Designing a minibinder against a Chitinophaga HEAT repeat protein

The target is a HEAT repeat-containing protein from Chitinophaga, or possibly one domain of it. Its sequence is: MNEEKLVQEEIRHIENNATKLYSYLYDLYYMGRIKNVSIIEKFLASYLDDRRPAIRRVAIYGLLFGLKIRHEKYRSVALRYINDPDSDFDLRMFSLSGLSQAYMGTSDVELLKFFYSFYSRDEDADIRVTCFAGMLRILGLSTVEITRINGSVIIMEDDIQTKFFANQLDEIRAIIST

The site spans several helices and neighboring loops. It offers aromatic side chains such as Y61, F65 and F94, the acids D90 and D126, and a stretch from S142 to I155 that mixes hydroxyl groups with greasy surface.

The starting binder has 66 residues and meets this site with its second and third helices: MFDFFLDDRGVQAVLRIAAKLMELLYRFLKTRPNNEISREGRRIARQYLDYLTELFFKLIDALRRR

Here is the predicted structure of the unmutated complex.
């Protein structure tokens, strides 16, 4: 199968079908991991300033989580989405997930500090859980590995197993204190 | 004995469909009144989206190493 031809056909179809845009963006970044990363990256990036937060959400998630493009320009966009006080809640949440995925295994000190600040605050439980999983990713534990250790895809504050995760938090605190 | 080498594109398609269904569920739950049930449902859908998306790419990476 020629993934490049499929990508071009999908892009052409999407350009005139805003109602189905979400589904097509998802299809594109699944295919982009296989082939034509640069074409799909350009297309997704063209939606980062779309007026619709739901479209921006899928675009940044595709670039960072799906395609794992570790580039300062997309890191800056994600941070802007997260830090803007007027940002849509879902845009913030998916930006956190995508950012941590793109920086998986880096132990990036500034990202860990950023995520830890949200995790440690008296914030929404969703934010705390998302940032907790994100910090584990930045340390190098994939979502699949976290699920295996946790015994469930669903991480809840009450369900988090403390032995292994407490050790990971200690490691994070050590990294961000250096 | 049945061949254990599955159709890789079939498995990829199933995972993509599962992730797209979670996105549709997520968007549906977002149209509901903002209450504890709908918030919990959206939390669940987000975590499954992360899981399914990563699982798809792990499968792709494994298949490309062959």
């Amino acid at each position: 199968m020629n993934e490049e031809k499929l990508v071009q056909e999908e892009i052409r179809h999407i350009e005139n079908n805003a109602t189905k845009l979400y589904s097509y963006l998802y299809d594109l970044y699944y295919m982009g991991r296989i082939k034509n990363v640069s074409i799909i990256e350009k297309f997704l990036a063209s939606y980062l300033d779309d007026r619709r937060p739901a479209i921006r959400r899928v675009a940044i998630y595709g670039l960072l989580f799906g395609l794992k493009i570790r580039h300062e320009k997309y890191r800056s966009v994600a941070l802007r989405y997260i830090n803007d006080p007027d940002s849509d809640f879902d845009l913030r949440m998916f930006s956190l997930s995508g950012l941590s995925q793109a920086y998986m295994g880096t132990s990036d000190v500034e990202l860990l500090k950023f995520f830890y600040s949200f995790y440690s605050r008296d914030e929404d439980a969703d934010i705390r859980v998302t940032c907790f999983a994100g910090m584990l990713r930045i340390l190098g534990l994939s979502t699949v590995e976290i699920t295996r250790i946790n015994g469930s895809v669903i991480i809840m504050e009450d369900d988090i197993q403390t032995k292994f995760f407490a050790n990971q938090l200690d490691e994070i605190r050590a990294i961000i204190s250096t | 004995m049945f061949d254990f080498f599955l159709d890789d594109r079939g498995v990829q398609a199933v995972l993509r469909i599962a992730a797209k269904l979670m996105e549709l569920l997520y968007r549906f739950l977002k149209t509901r009144p903002n209450n504890e049930i709908s918030r919990e449902g959206r939390r669940i859908a987000r975590q499954y989206l992360d899981y399914l998306t990563e699982l798809f790419f792990k499968l792709i990476d494994a298949l490309r190493r062959r």

Each step makes substitutions in the parent, the best design so far, and is compared with it. All structures and binding effects here are computed, not measured, and may be mistaken.

The first step pairs R27→M with E54→R. The binder's R27 rests against the target's Y22, while its E54 hydrogen bonds to the target's Q101, S142 and T143 and to the backbone of T143 and V144. Due to these substitutions, the predicted interaction is badly undermined. No reliable pose emerges, and the pair alone cannot tell us which change is responsible.

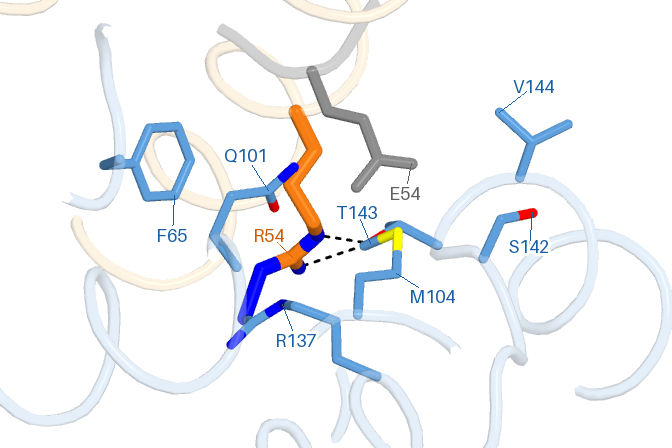
E54→R near the target's Q101, S142, T143 and V144, with the old side chain in gray, the new one in orange and target residues in blue. Dashes in these pictures mark polar contacts in a single prediction; some don't hold up in repeat predictions, and the text doesn't count them.

Next, E54→N puts a shorter, neutral side chain into that same hydrogen bond network. Bearing this substitution, the binder is predicted to bind less strongly. N54 keeps a bond to the target's Q101 and touches F65 and T143, but loses the bonds to S142, T143 and the backbone. It probably lacks both the reach and the charge to hold them.

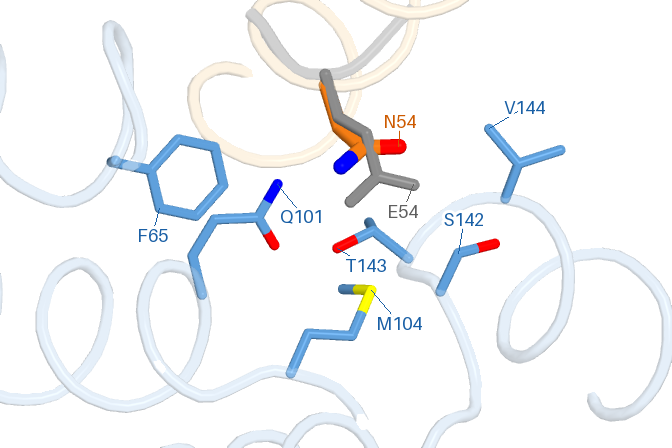
E54→N with the target's F65, Q101, S142 and T143.

R9→H and K30→F follow. The binder's R9 has no lasting contact, and K30 forms salt bridges with the target's D88 and D90. Predicted binding, given both changes, stays about level. H9 is also idle, while F30 lies against the target's D90 and F94 and makes a backbone hydrogen bond to R57. The pose shifts, and new packing along the second helix may offset the polar contacts it loses.

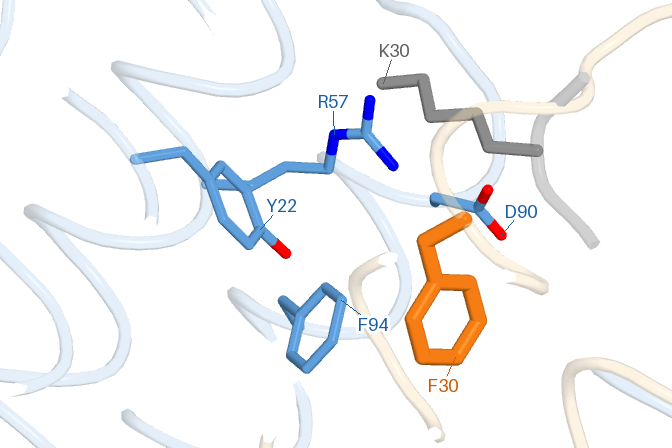
K30→F by the target's R57, D90 and F94, with the old binder overlaid on the new pose.

Consider D50→Y, at a residue that hydrogen bonds to the target's Y61 and S97, touches F65 and pairs with R137. It tends to leave modelled binding alone. Y50 keeps a bond to S97 and nestles among the target's Y61, F65 and F94, so aromatic packing plausibly makes up for the missing salt bridge.

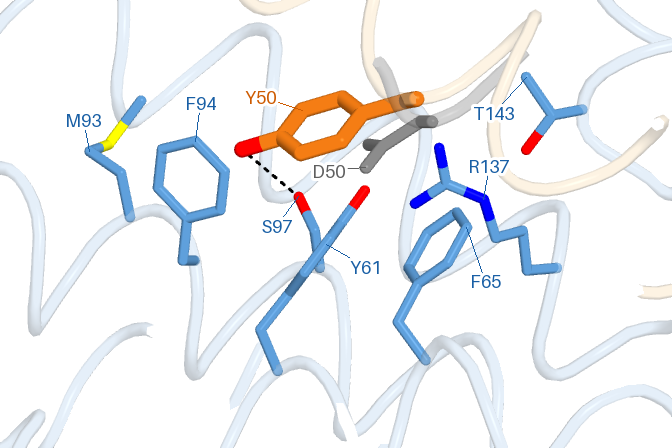
D50→Y among the target's Y61, F65, F94, S97 and R137.

E54→K replaces the acid bonded to the target's Q101, S142 and T143 with an amine. In its presence, predicted binding appears greatly diminished, and the binder finds no dependable pose. Backbone NH groups donate hydrogen bonds, and lysine, itself a donor, presumably cannot accept them as glutamate does.

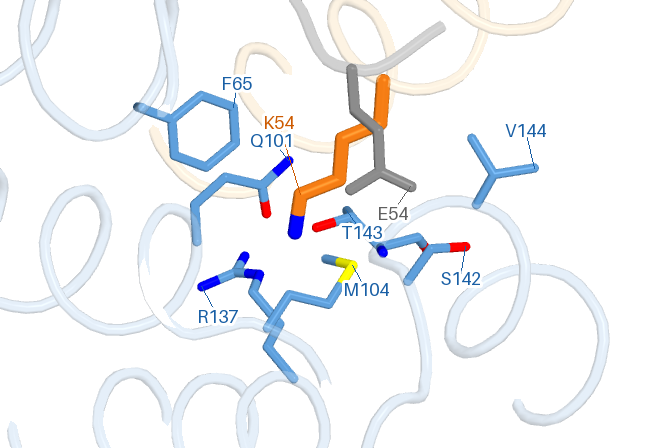
E54→K overlaid on the parent's pose, near the target's Q101, S142, T143 and V144.

F57→E alters a binder ring that sits against the target's Y29, Y30, R33 and G66. Despite the substitution, the computed interaction is essentially undisturbed. E57 keeps only R33 as a partner, now through a salt bridge, which may repay the lost packing.

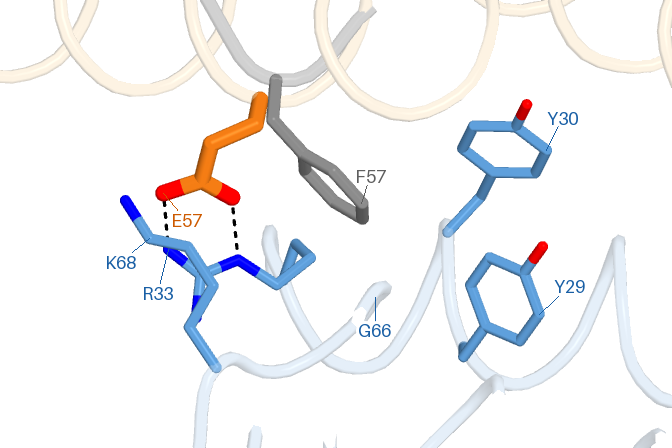
F57→E beside the target's Y29, Y30, R33 and G66.

Y26→F and E54→F come together. The binder's Y26 hydrogen bonds to the target's D90 and leans on F94, and E54 holds the network around T143. Carrying both, the binder is expected to bind far less strongly, with no credible pose. The other results at position 54 make it the likelier culprit, though Y26→F is not tested alone.

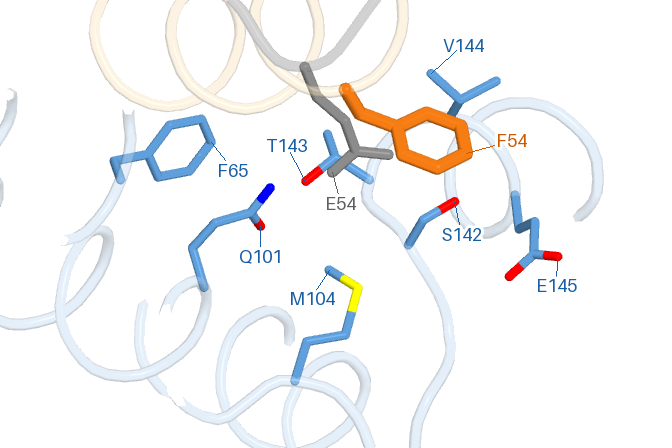
E54→F overlaid on the parent's pose, near the target's Q101, S142, T143 and V144.

R64→Y changes a residue near the binder's C-terminus that only grazes the target's I34. Modelled binding, given this substitution, holds roughly steady. Y64 finds no consistent partner, and there was probably little to lose.

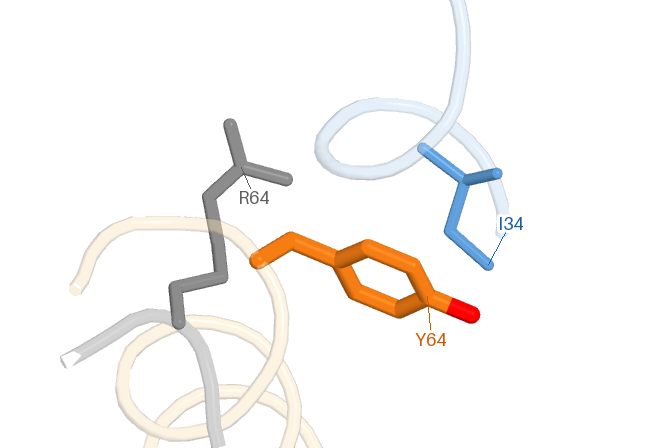
R64→Y with the target's I34.

Now consider Y51→H with F56→E. The binder's Y51 covers the target's T143, V144, T147 and V153, and F56 touches the target's Y30. The pair tends to worsen predicted binding. H51 reaches only T143, E56 just brushes the target's Y26, and the binder's E54 loses its bonds to Q101 and S142. Reduced hydrophobic contact is a likely cause, but either substitution could be to blame.

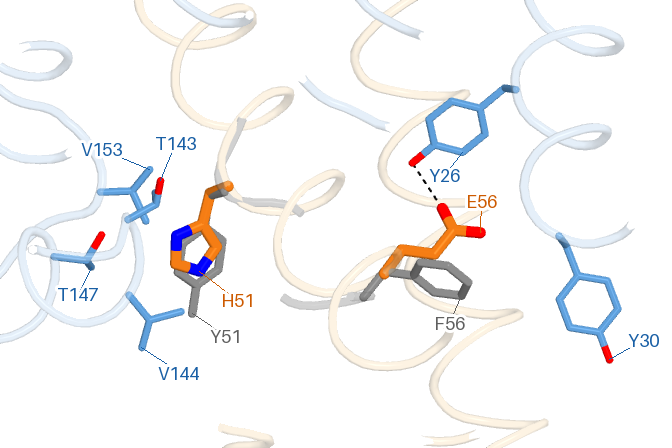
Y51→H and F56→E with the target's Y26, Y30, T143, V144, T147 and V153.

E54→R returns on its own, again replacing the acid that engages the target from S142 to V144. In its presence, computed binding appears sharply diminished, without a trustworthy pose. This substitution is therefore enough to account for the first step's result, and like lysine it probably offers donors where an acceptor is needed.

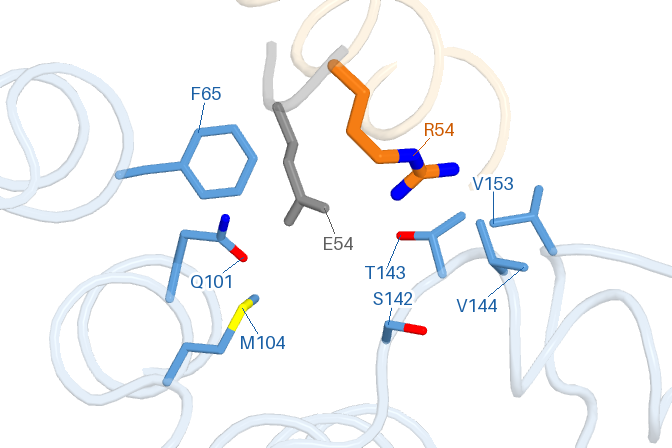
E54→R near the target's Q101, S142, T143 and V144.

R46→L removes a binder arginine that bridges the target's D90 and D126 and lies along M93 and F94. With this change, the predicted interaction is largely undisturbed. L46 packs against the target's Y61, M93 and F94, and the pose shifts, rearranging the second helix's contacts. Nonpolar packing seems able to stand in for the charge here.

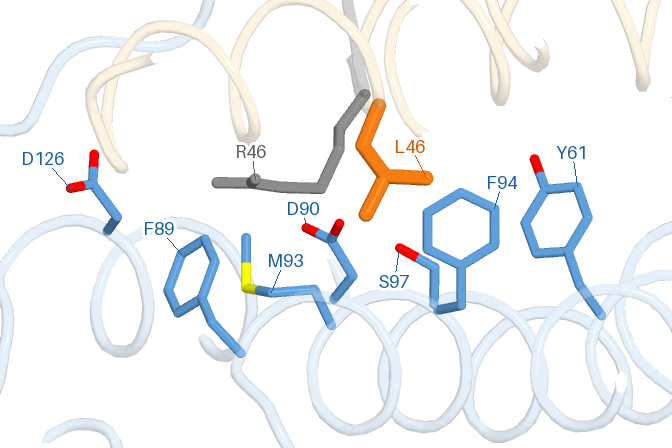
R46→L among the target's Y61, D90, M93, F94 and D126.

R46→H revisits that arginine, along with D61→E, at a binder acid paired with the target's R33. Bearing both, the binder is predicted to bind with about the same strength. H46 hydrogen bonds to the target's D90 and still touches M93 and F94, while E61 loses its partner and the pose shifts. Neither position's salt bridges look essential.

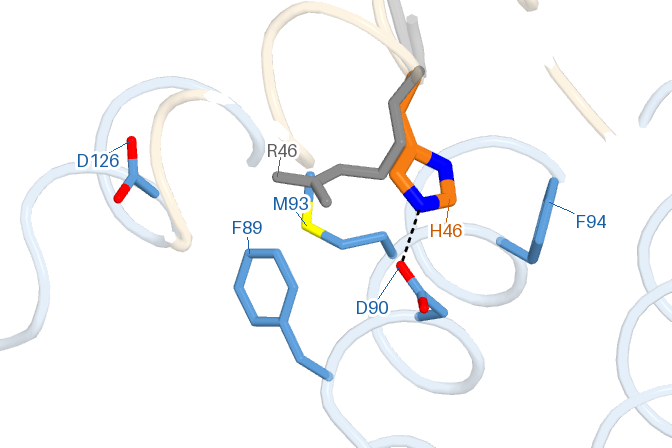
R46→H with the target's D90, M93, F94 and D126.

R39→K changes a third-helix residue with no persistent target contact. Predicted binding, given this substitution, rises, and the variant becomes the parent. K39 only skims the target's D126. Elsewhere, the binder's A19 and K20 pick up the target's Y26, and its L49 meets the target's Y61. The contacts at position 39 do not explain the gain.

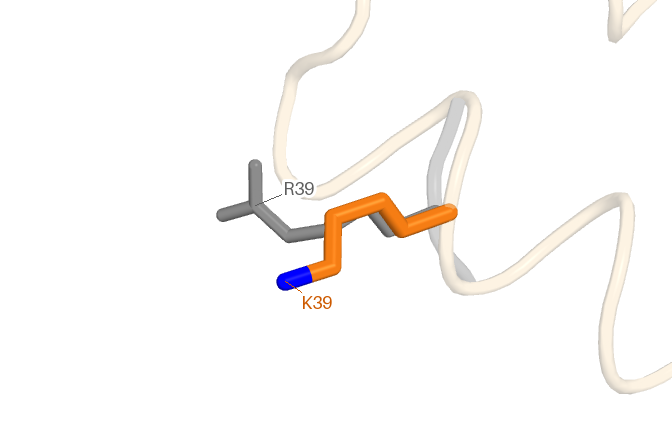
R39→K, with no target residue near enough to be drawn.

Consider K39→F with Y51→E, which replace the lysine skimming the target's D126 and the ring covering V144, T147 and V153. Together they tend to worsen modelled binding severely, leaving no convincing pose. A charge on that largely nonpolar patch is a plausible cause, although F39 may contribute.

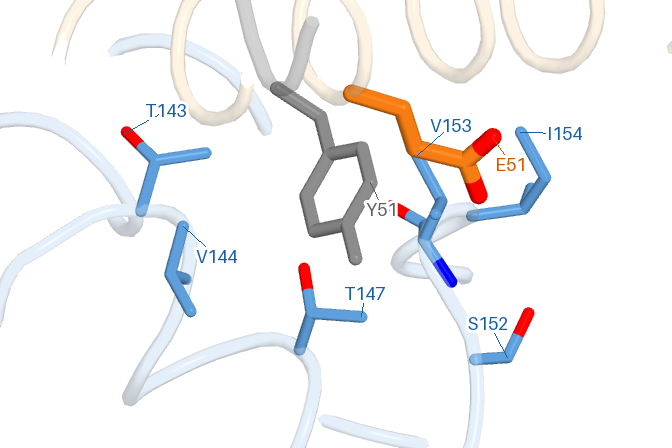
Y51→E overlaid on the parent's pose, by the target's T143, V144, T147 and V153.

F56→Y and R64→A come next. The binder's F56 touches the target's Y30, and in this parent R64 bonds to the backbone of the target's R33 and rests on I34. In the presence of both, predicted binding appears diminished. Neither new residue holds a contact, and the pose shifts. Losing both footholds at this end may matter, but their effects cannot be separated.

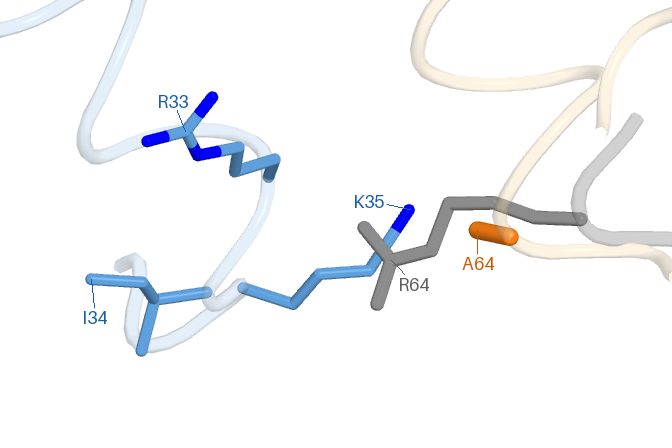
R64→A near the target's R33, I34 and K35.

T53→F is paired with K58→N. The binder's T53 hydrogen bonds to the target's Y30 and touches F65, while K58 rests on V144. Due to the pair, the computed interaction is undermined. F53 packs against the target's Y61 and F65, and N58 bonds to K68. The binder's R27 also comes close to the target's like-charged R57, so the larger ring may be disturbing the fit.

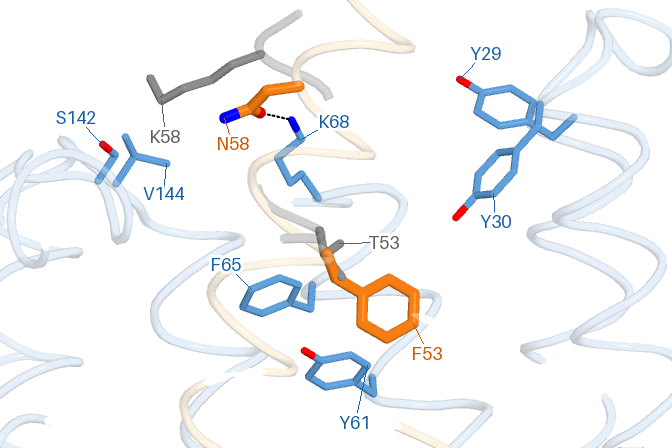
T53→F and K58→N with the target's Y30, Y61, F65, K68 and V144.

T53→F is then tried alone, replacing the small side chain beside the target's Y30 and F65. Bearing it, the binder is predicted to bind much less strongly. F53 touches the target's Y26, Y29, Y61 and F65, yet gives up the hydrogen bond and may crowd the site. The contacts do not show why adding K58→N softens the loss.

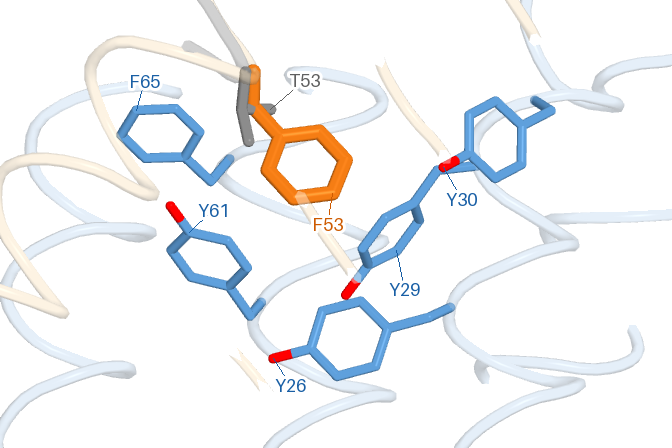
T53→F among the target's Y26, Y29, Y30, Y61 and F65.

Y26→W arrives with E40→P. The binder's Y26 touches the target's R57, D90 and F94 and hydrogen bonds to D90, while E40 hardly reaches the target's M156. Predicted binding, given both, rises steeply, and both are kept. W26 spreads across the target's Y22, R57, V58, Y61 and F94, while P40 makes no lasting contact. The binder's L29 gains R57 and F94 as partners, and its K39 settles against D126. The broader ring probably fills this aromatic hollow better, but proline could help by shaping the start of the third helix, and neither is tested alone.

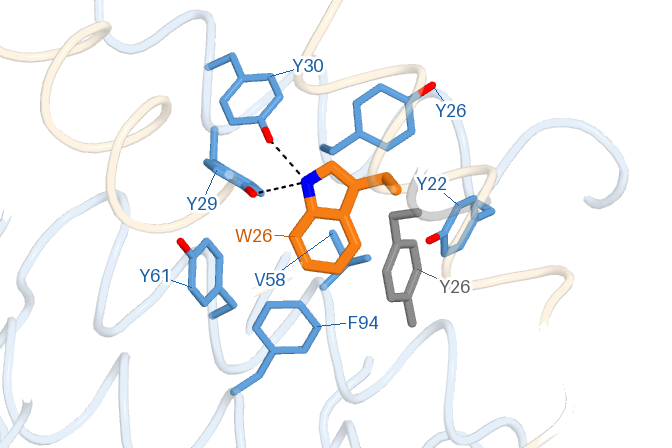
Y26→W among the target's Y22, V58, Y61 and F94, with the old binder overlaid on the new pose.

This variant is the best overall, with a confidently modelled interface and far better predicted binding than the start. It carries Y26→W, R39→K and E40→P: MFDFFLDDRGVQAVLRIAAKLMELLWRFLKTRPNNEISKPGRRIARQYLDYLTELFFKLIDALRRR

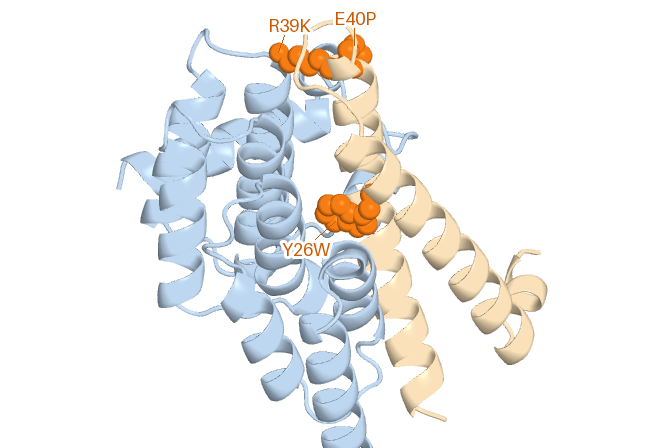
The final complex, with the target in pale blue, the binder in pale orange and side chains that differ from the start as orange spheres.

The predictions favor, most clearly, glutamate at binder position 54, accepting hydrogen bonds from the target's Q101 and the stretch from S142 to V144. They also favor a small polar residue at 53 and, judging from paired changes, tyrosine at 51 over the target's V144, T147 and V153. Tryptophan at 26, accompanied by proline at 40, suits the hollow around the target's Y22, V58, Y61 and F94. Lysine is preferred to arginine at 39, and in the final model it pairs with the target's D124.

Binder positions 30, 46, 50 and 57 appear more flexible, trading salt bridges for packing or the reverse at little predicted cost. The changes to avoid are a positive or shorter side chain at 54 and a bulky ring at 53. With less certainty, the predictions also argue against a ring at 54, an acid at 51, and giving up the contacts of F56 and R64 together.